User: A phenylalanine sits on a helix of my target, within a site that also holds charged residues and tyrosines. The target is the microcin J25-processing protein McjB C-terminal domain-containing protein, possibly just one domain of it.

Target: MNKDIEKKIYQIREILARFEKTDFHSMTSFYFSSGFPAGCCGDATDLLGLYLLKYHGLESYYVCGHGLGDNSNQTHAWLVCQGYIIDITADQFNDDGYELPSVIIDKQSPFHELFDETTSRPTSIEYLKGTGIPSVLAKVLSVLQVQENAL

Starting minibinder: KFFFFNLFKVKSLEDLKKKIKKLKKVLKEFKKEYEKEHGGDPDDEIAEELDGLEKWLDFLEKQVEKEGEEDFDYPKQRYQRVLIIVISLYFR

The predicted pose of the binder on its target:
């Protein structure tokens, strides 16, 4: 994975984690969360997929895992891009005794292998059009641009 | 009340269309009950959230009318997100 893109993914995660409810579009799970990253995995994955496709021309897959350990009803979503697993919400599971970083970017991830079944679909700008995801991404990138200008 | 558990699993596009309509009805009833008990607070966060969820479901309903059988995974996933949020608000 390109090191500049990895840095941006870390920065996007950091910005999302500092946003307040009013920073989020009301048609996103971010808006309804009790606190990022809780409950945000799907919309965070779509936001990352949109970012990588629109700004870096990188195609990616939204992956949904079903069944985590003894919890057969647990679901989680993450991104796969260029063979890398990218997950910016996995640390919500640390409340269940896992020891996960805020950002995972790896070709092999033991945590993600724990899911019983996975499904995937490609990231699509067309499907995300009209959702709140483009709005949230635009706000995140605006903050990132301000941070870069202050250097 | 266990009517929510029947709404989570989606087996087809036609099932998704039916479940979106059912969830819209559930949300309308929830909103009416909530307004009866808590109406008159202009800063009510839950009232704003219920309005937002109605808009989200309206968008999904329009989206699924365009979808073919193969392409319903995306609107299914967003429907399931809305359902989880509605459940969370209902039991809050």
């Amino acid at each position: 994975m390109n090191k500049d893109i990895e840095k941006k993914i870390y920065q996007i995660r950091e910005i999302l984690a500092r946003f307040e409810k009013t920073d989020f579009h009301s048609m996103t799970s971010f808006y309804f969360s009790s606190g990022f990253p809780a409950g945000c995995c799907g919309d965070a994955t779509d936001l990352l997929g949109l970012y990588l496709l629109k700004y870096h021309g990188l195609e990616s897959y939204y992956v949904c895992g079903h069944g985590l350990g003894d919890n057969s009803n647990q679901t989680h979503a993450w991104l796969v891009c260029q063979g890398y697993i990218i997950d910016i919400t996995a640390d919500q599971f640390n409340d269940d005794g896992y020891e996960l970083p805020s950002v995972i970017i790896d070709k092999q991830s033991p945590f993600h292998e724990l899911f019983d079944e996975t499904t995937s679909r490609p990231t699509s700008i067309e499907y995300l059009k009209g959702t709140g995801i483009p709005s949230v991404l635009a706000k995140v990138l605006s903050v990132l641009q301000v941070q870069e200008n202050a250097l | 009340k266990f009517f929510f558990f029947n709404l989570f699993k989606v087996k087809s596009l036609e099932d998704l269309k039916k479940k979106i309509k059912k969830l819209k009805k559930v949300l309308k009833e929830f909103k009416k009950e909530y307004e009866k008990e808590h109406g008159g607070d202009p800063d009510d966060e839950i009232a704003e959230e219920l309005d937002g969820l109605e808009k989200w479901l309206d968008f999904l309903e329009k989206q699924v009318e365009k979808e073919g059988e193969e392409d319903f995974d995306y609107p299914k996933q967003r429907y399931q997100r809305v359902l989880i949020i509605v459940i969370s608000l209902y039991f809050r």

Expert: That residue is the target's Phe32, and the binder meets the site with its third and fourth helices. Every structure and outcome here is computed, with nothing measured in a lab.

User: If P75W is made, is the predicted binder stronger or weaker?

Expert: Much weaker. The binder's Pro75, in helix 4, has no steady target contact, and with tryptophan there the complex cannot be placed reliably. The contacts don't explain this loss.

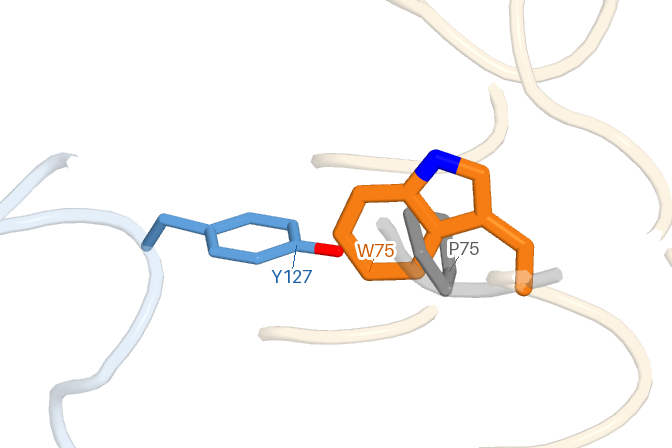
P75W near the target's Tyr127, with the old side chain gray, the new one orange and target residues blue. These views use one predicted model apiece and draw its polar contacts as dashes; some don't hold up in repeat predictions, and the text doesn't count them.

User: Which better describes the W56N prediction: stronger than the best design so far, or weaker?

Expert: Far weaker. The binder's Trp56, in helix 3, lies against the target's Met27, Thr28 and Phe32. Small, polar asparagine probably cannot cover this largely nonpolar patch, and no dependable binding mode remains.

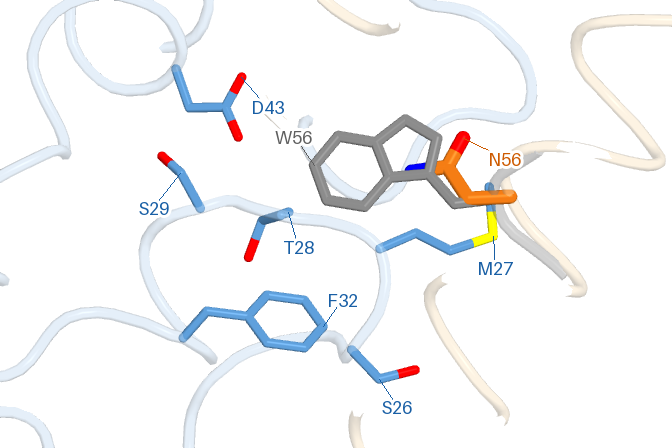
W56N laid onto the earlier pose, near the target's Met27, Thr28 and Phe32.

User: What's the computed verdict on Y74K?

Expert: Very unfavorable. The binder's Tyr74, in helix 4, rests against the target's Arg121, Tyr127 and Leu128. Lysine removes the ring and brings a positive charge near Arg121, either of which could explain why the pose becomes uncertain.

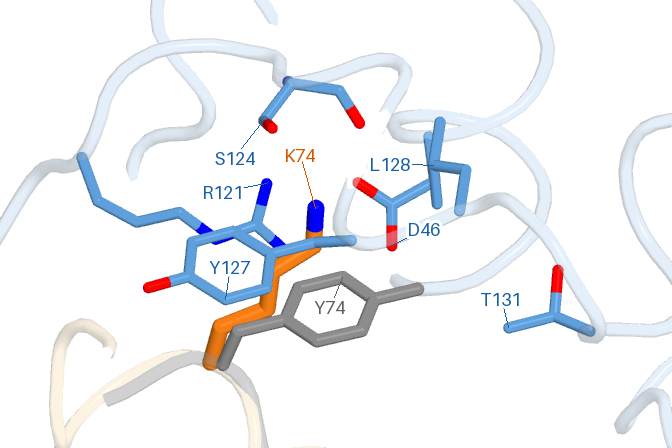
Y74K laid onto the earlier pose, near the target's Arg121, Tyr127 and Leu128.

User: With W56K and Q77F together, is binding expected to strengthen or weaken?

Expert: To weaken sharply, with no reliable pose. Lysine puts a charge where Trp56 covers the nonpolar patch. The binder's Gln77, in helix 4, touches the target's Tyr62 and hydrogen-bonds to its Arg121, a bond phenylalanine cannot make. Either replacement could be responsible.

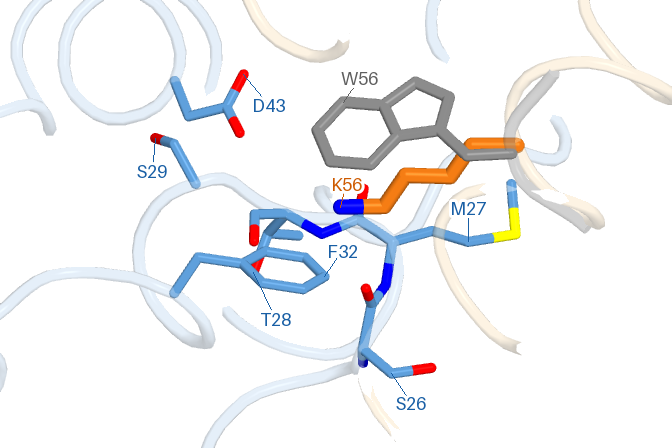
W56K laid onto the earlier pose, near the target's Met27, Thr28 and Phe32.

User: Is F59L with R81I predicted to be stronger than the best design so far, or weaker?

Expert: Much weaker, and its placement is unclear. The binder's Phe59, in helix 3, contacts the target's Met27, Gly130 and Thr131. Its Arg81, in helix 4, forms salt bridges with the target's Asp43 and Asp46 and hydrogen-bonds to Tyr62, though it lies near the like-charged Arg121. Leucine offers less surface and isoleucine no polar bonds, but their effects can't be separated.

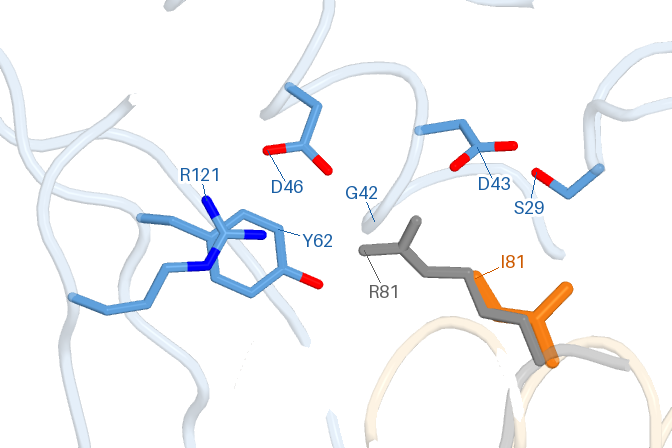
R81I laid onto the earlier pose, near the target's Asp43, Asp46, Tyr62 and Arg121.

User: What's the modelled verdict on L53K with I85Y?

Expert: Strongly unfavorable. The binder's Leu53 and Ile85 reach the target's Phe32 from helices 3 and 4. Adding charge at one and bulk at the other plausibly spoils a close hydrophobic fit, though neither can be singled out. No convincing arrangement emerges.

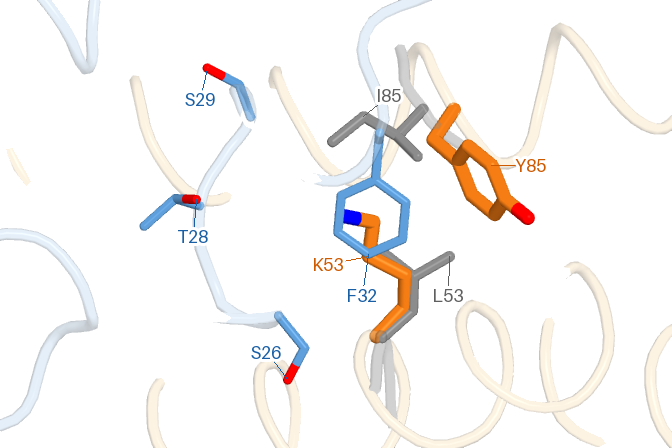
L53K and I85Y laid onto the earlier pose, near the target's Ser29 and Phe32.

User: If W56R is made, would you expect a stronger or weaker binder?

Expert: Far weaker in the prediction, without a settled pose. Arginine is long and has a flat tip, but being charged and flexible, it is probably a poor substitute for tryptophan against the target's Met27 and Phe32.

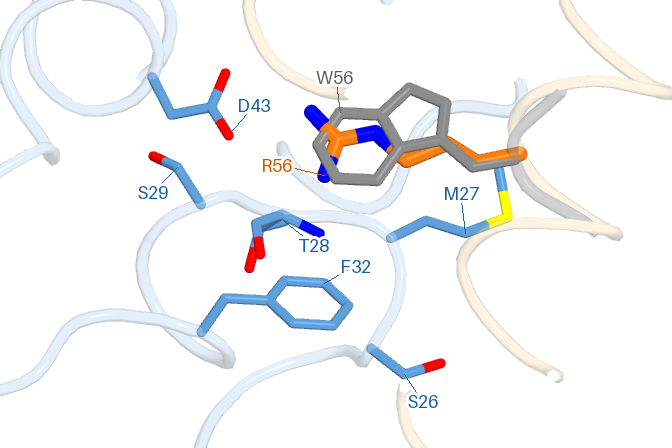
W56R laid onto the earlier pose, near the target's Met27, Phe32 and Asp43.

User: Which describes W56L better: a predicted gain or a loss?

Expert: A large loss. Leucine keeps the position hydrophobic, yet the binder again finds no reliable seat. Spanning the target's Met27, Thr28 and Phe32 seems to take tryptophan's broad, flat surface.

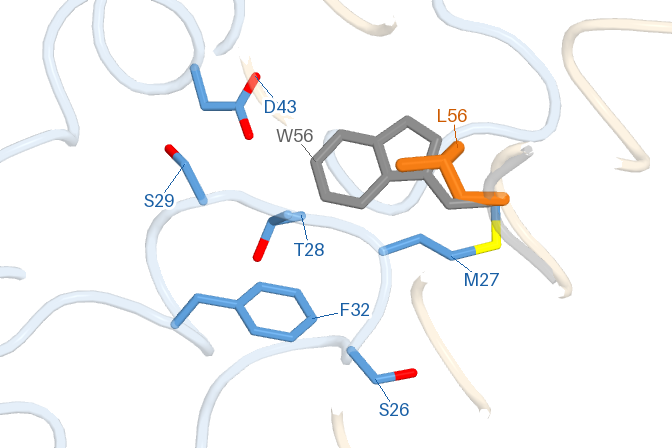
W56L laid onto the earlier pose, near the target's Met27, Thr28 and Phe32.

User: What's the computed verdict on E49T?

Expert: Unfavorable: weaker binding, though the drop is less severe than the earlier ones. The binder's Glu49, in helix 3, forms a salt bridge with the target's Lys21 and touches Phe32. Threonine leaves the pose in doubt, probably because it has no charge to pair with the lysine.

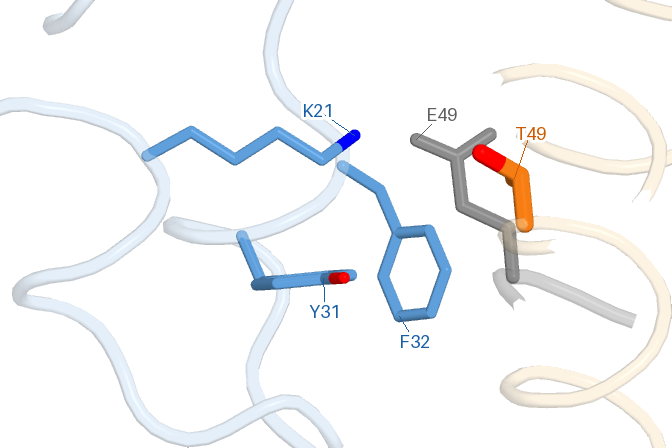
E49T near the target's Lys21, Tyr31 and Phe32.

User: With Q77H, is the predicted binder stronger or weaker?

Expert: Stronger. Histidine keeps glutamine's contact with the target's Tyr62 and its hydrogen bond to Arg121, and now also lies against that arginine. A ring that can hydrogen-bond seems to suit this spot. The target's Tyr127 also gains a backbone hydrogen bond with the binder's Tyr74 and a contact with Pro75. Q77H is carried forward in the best design so far.

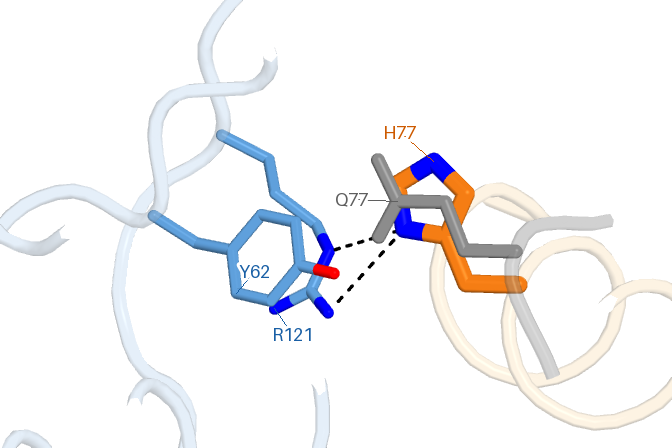
Q77H beside the target's Tyr62 and Arg121.

User: Is W56N with H77F modelled as stronger than that design, or weaker?

Expert: Much weaker, with no trustworthy pose. Phenylalanine keeps a ring but cannot make His77's hydrogen bond to the target's Arg121. However, W56N alone is already very damaging in the starting design, so this says little about position 77.

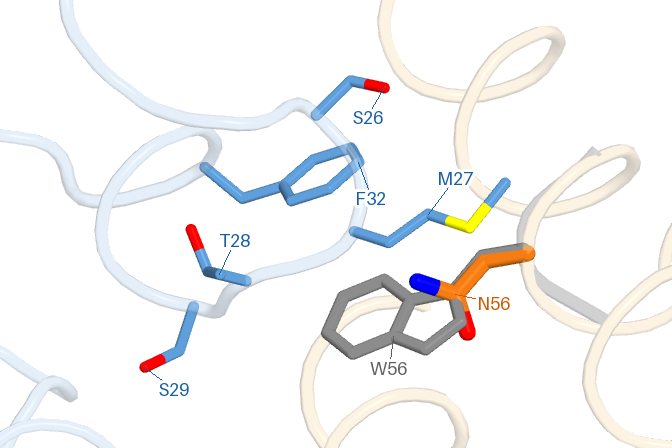
W56N laid onto the earlier pose, near the target's Met27, Thr28 and Phe32.

User: What's the predicted verdict on H77F with R78K?

Expert: Heavily unfavorable, and the placement is uncertain. The binder's Arg78, in helix 4, forms a salt bridge with the target's Asp43, hydrogen-bonds to the Met27 backbone and touches Tyr127 and Thr131. Lysine keeps the charge but has less reach and fewer hydrogen-bond donors. Position 77 loses its polar ring too, so the cause stays ambiguous.

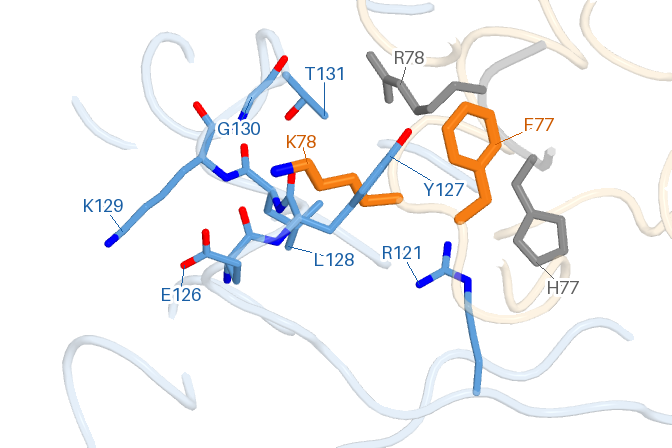
R78K and H77F laid onto the earlier pose, near the target's Arg121, Tyr127 and Thr131.

User: If I85L is made, is binding expected to be stronger or weaker?

Expert: Far weaker. In the best design so far, the binder's Ile85 nestles against the target's Ser29 and Phe32. Leucine is the same size but branches farther from the backbone, and it yields no dependable pose. Shape may matter here, though the contacts don't explain so large an effect.

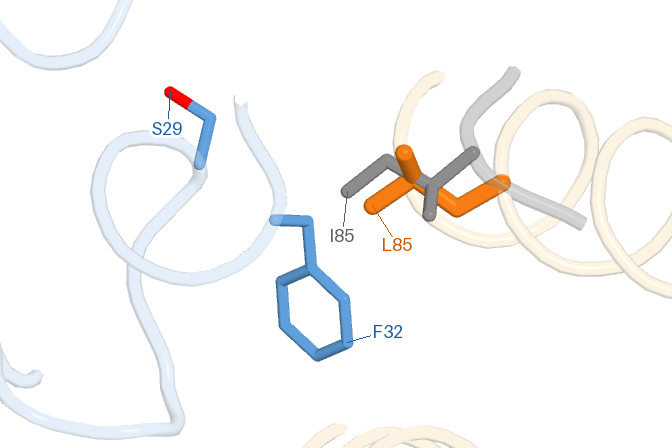
I85L beside the target's Ser29 and Phe32.

User: Which better describes the E49D prediction: stronger than the best design so far, or weaker?

Expert: Stronger. Aspartate preserves both the salt bridge to the target's Lys21 and the contact with Phe32. Set beside the threonine result, this suggests that negative charge matters here. The shorter chain may lose less freedom on binding, but the contacts show no clear reason for the gain. E49D is kept along with Q77H.

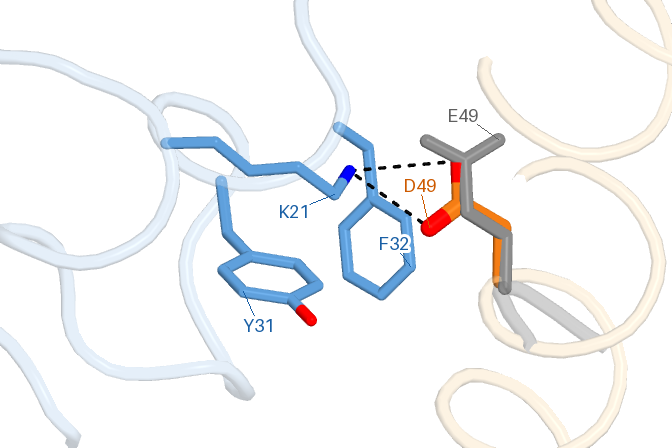
E49D near the target's Lys21, Tyr31 and Phe32.

User: What's the computed verdict on E67Y with P75W?

Expert: Favorable: stronger binding, and both replacements are kept. The binder's Glu67, in helix 3, only grazes the target's Tyr127 by this stage, and Pro75 has no steady contact. Now Tyr67 and Trp75 both lie against Tyr127, and Tyr67 hydrogen-bonds to the target's Glu126. The pose shifts, and the binder's loop residue Asp71 gains a salt bridge with Arg121 and a hydrogen bond to Tyr127.

Gathering rings around Tyr127 plausibly helps, as may removing a negative charge near Glu126, but neither replacement earns the credit alone. P75W by itself fares very badly in the starting design, so its effect appears to depend on the surrounding residues.

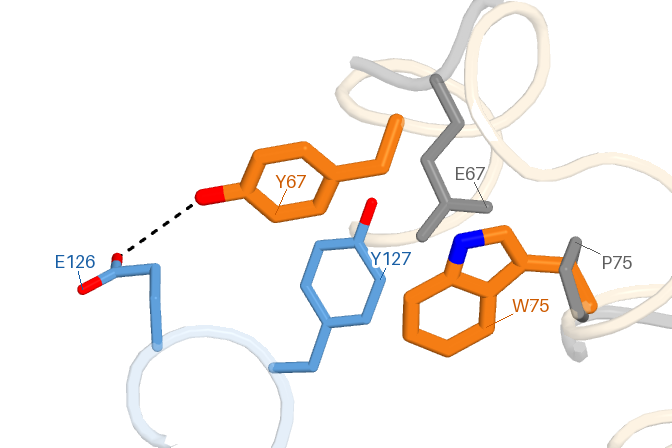
E67Y and P75W near the target's Glu126 and Tyr127, with the old binder laid onto the new pose.

User: Which design is best overall?

Expert: The one carrying E49D, E67Y, P75W and Q77H. It is predicted to bind far better than the start, with a well-defined interface.

Final sequence: KFFFFNLFKVKSLEDLKKKIKKLKKVLKEFKKEYEKEHGGDPDDEIAEDLDGLEKWLDFLEKQVEKYGEEDFDYWKHRYQRVLIIVISLYFR

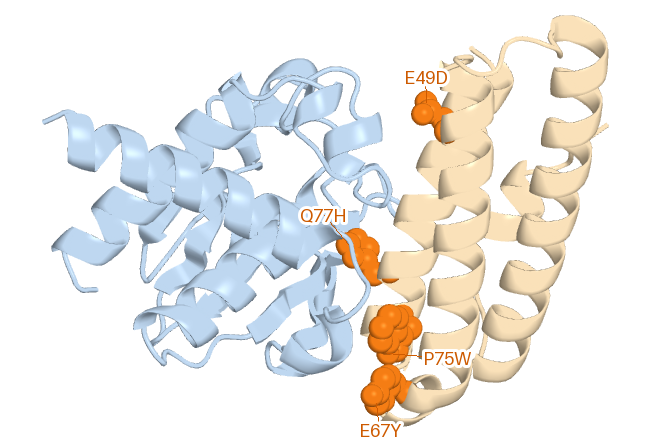
The whole final complex, with the target pale blue, the binder pale orange and side chains that differ from the start as orange spheres.

User: What does this target want from a binder?

Expert: The predictions favor hydrophobic cover over the target's Met27 and Phe32, supplied by the binder's Trp56 and Ile85, with Leu53 and Phe59 alongside. They favor acidic side chains facing the target's Lys21: aspartate at binder position 49, supported by Glu45. Around the target's Tyr127 they favor aromatic rings, namely Tyr74 and, as a pair, Tyr67 and Trp75, while the binder's Asp71 pairs with the target's Arg121.

Helix 4 also supplies polar bonds, some of which change partners by the final design. There, the binder's His77 hydrogen-bonds to the target's Tyr62 and Thr75, Arg78 keeps its salt bridge to Asp43, and Arg81 bonds to Thr75 instead of the aspartates. The evidence for keeping these arginines, Leu53 and Phe59 is less direct, since each is replaced only alongside another residue.

The predictions argue against smaller or charged side chains at binder position 56, lysine at 74, losing the charge at 49, and even the modest change to leucine at 85.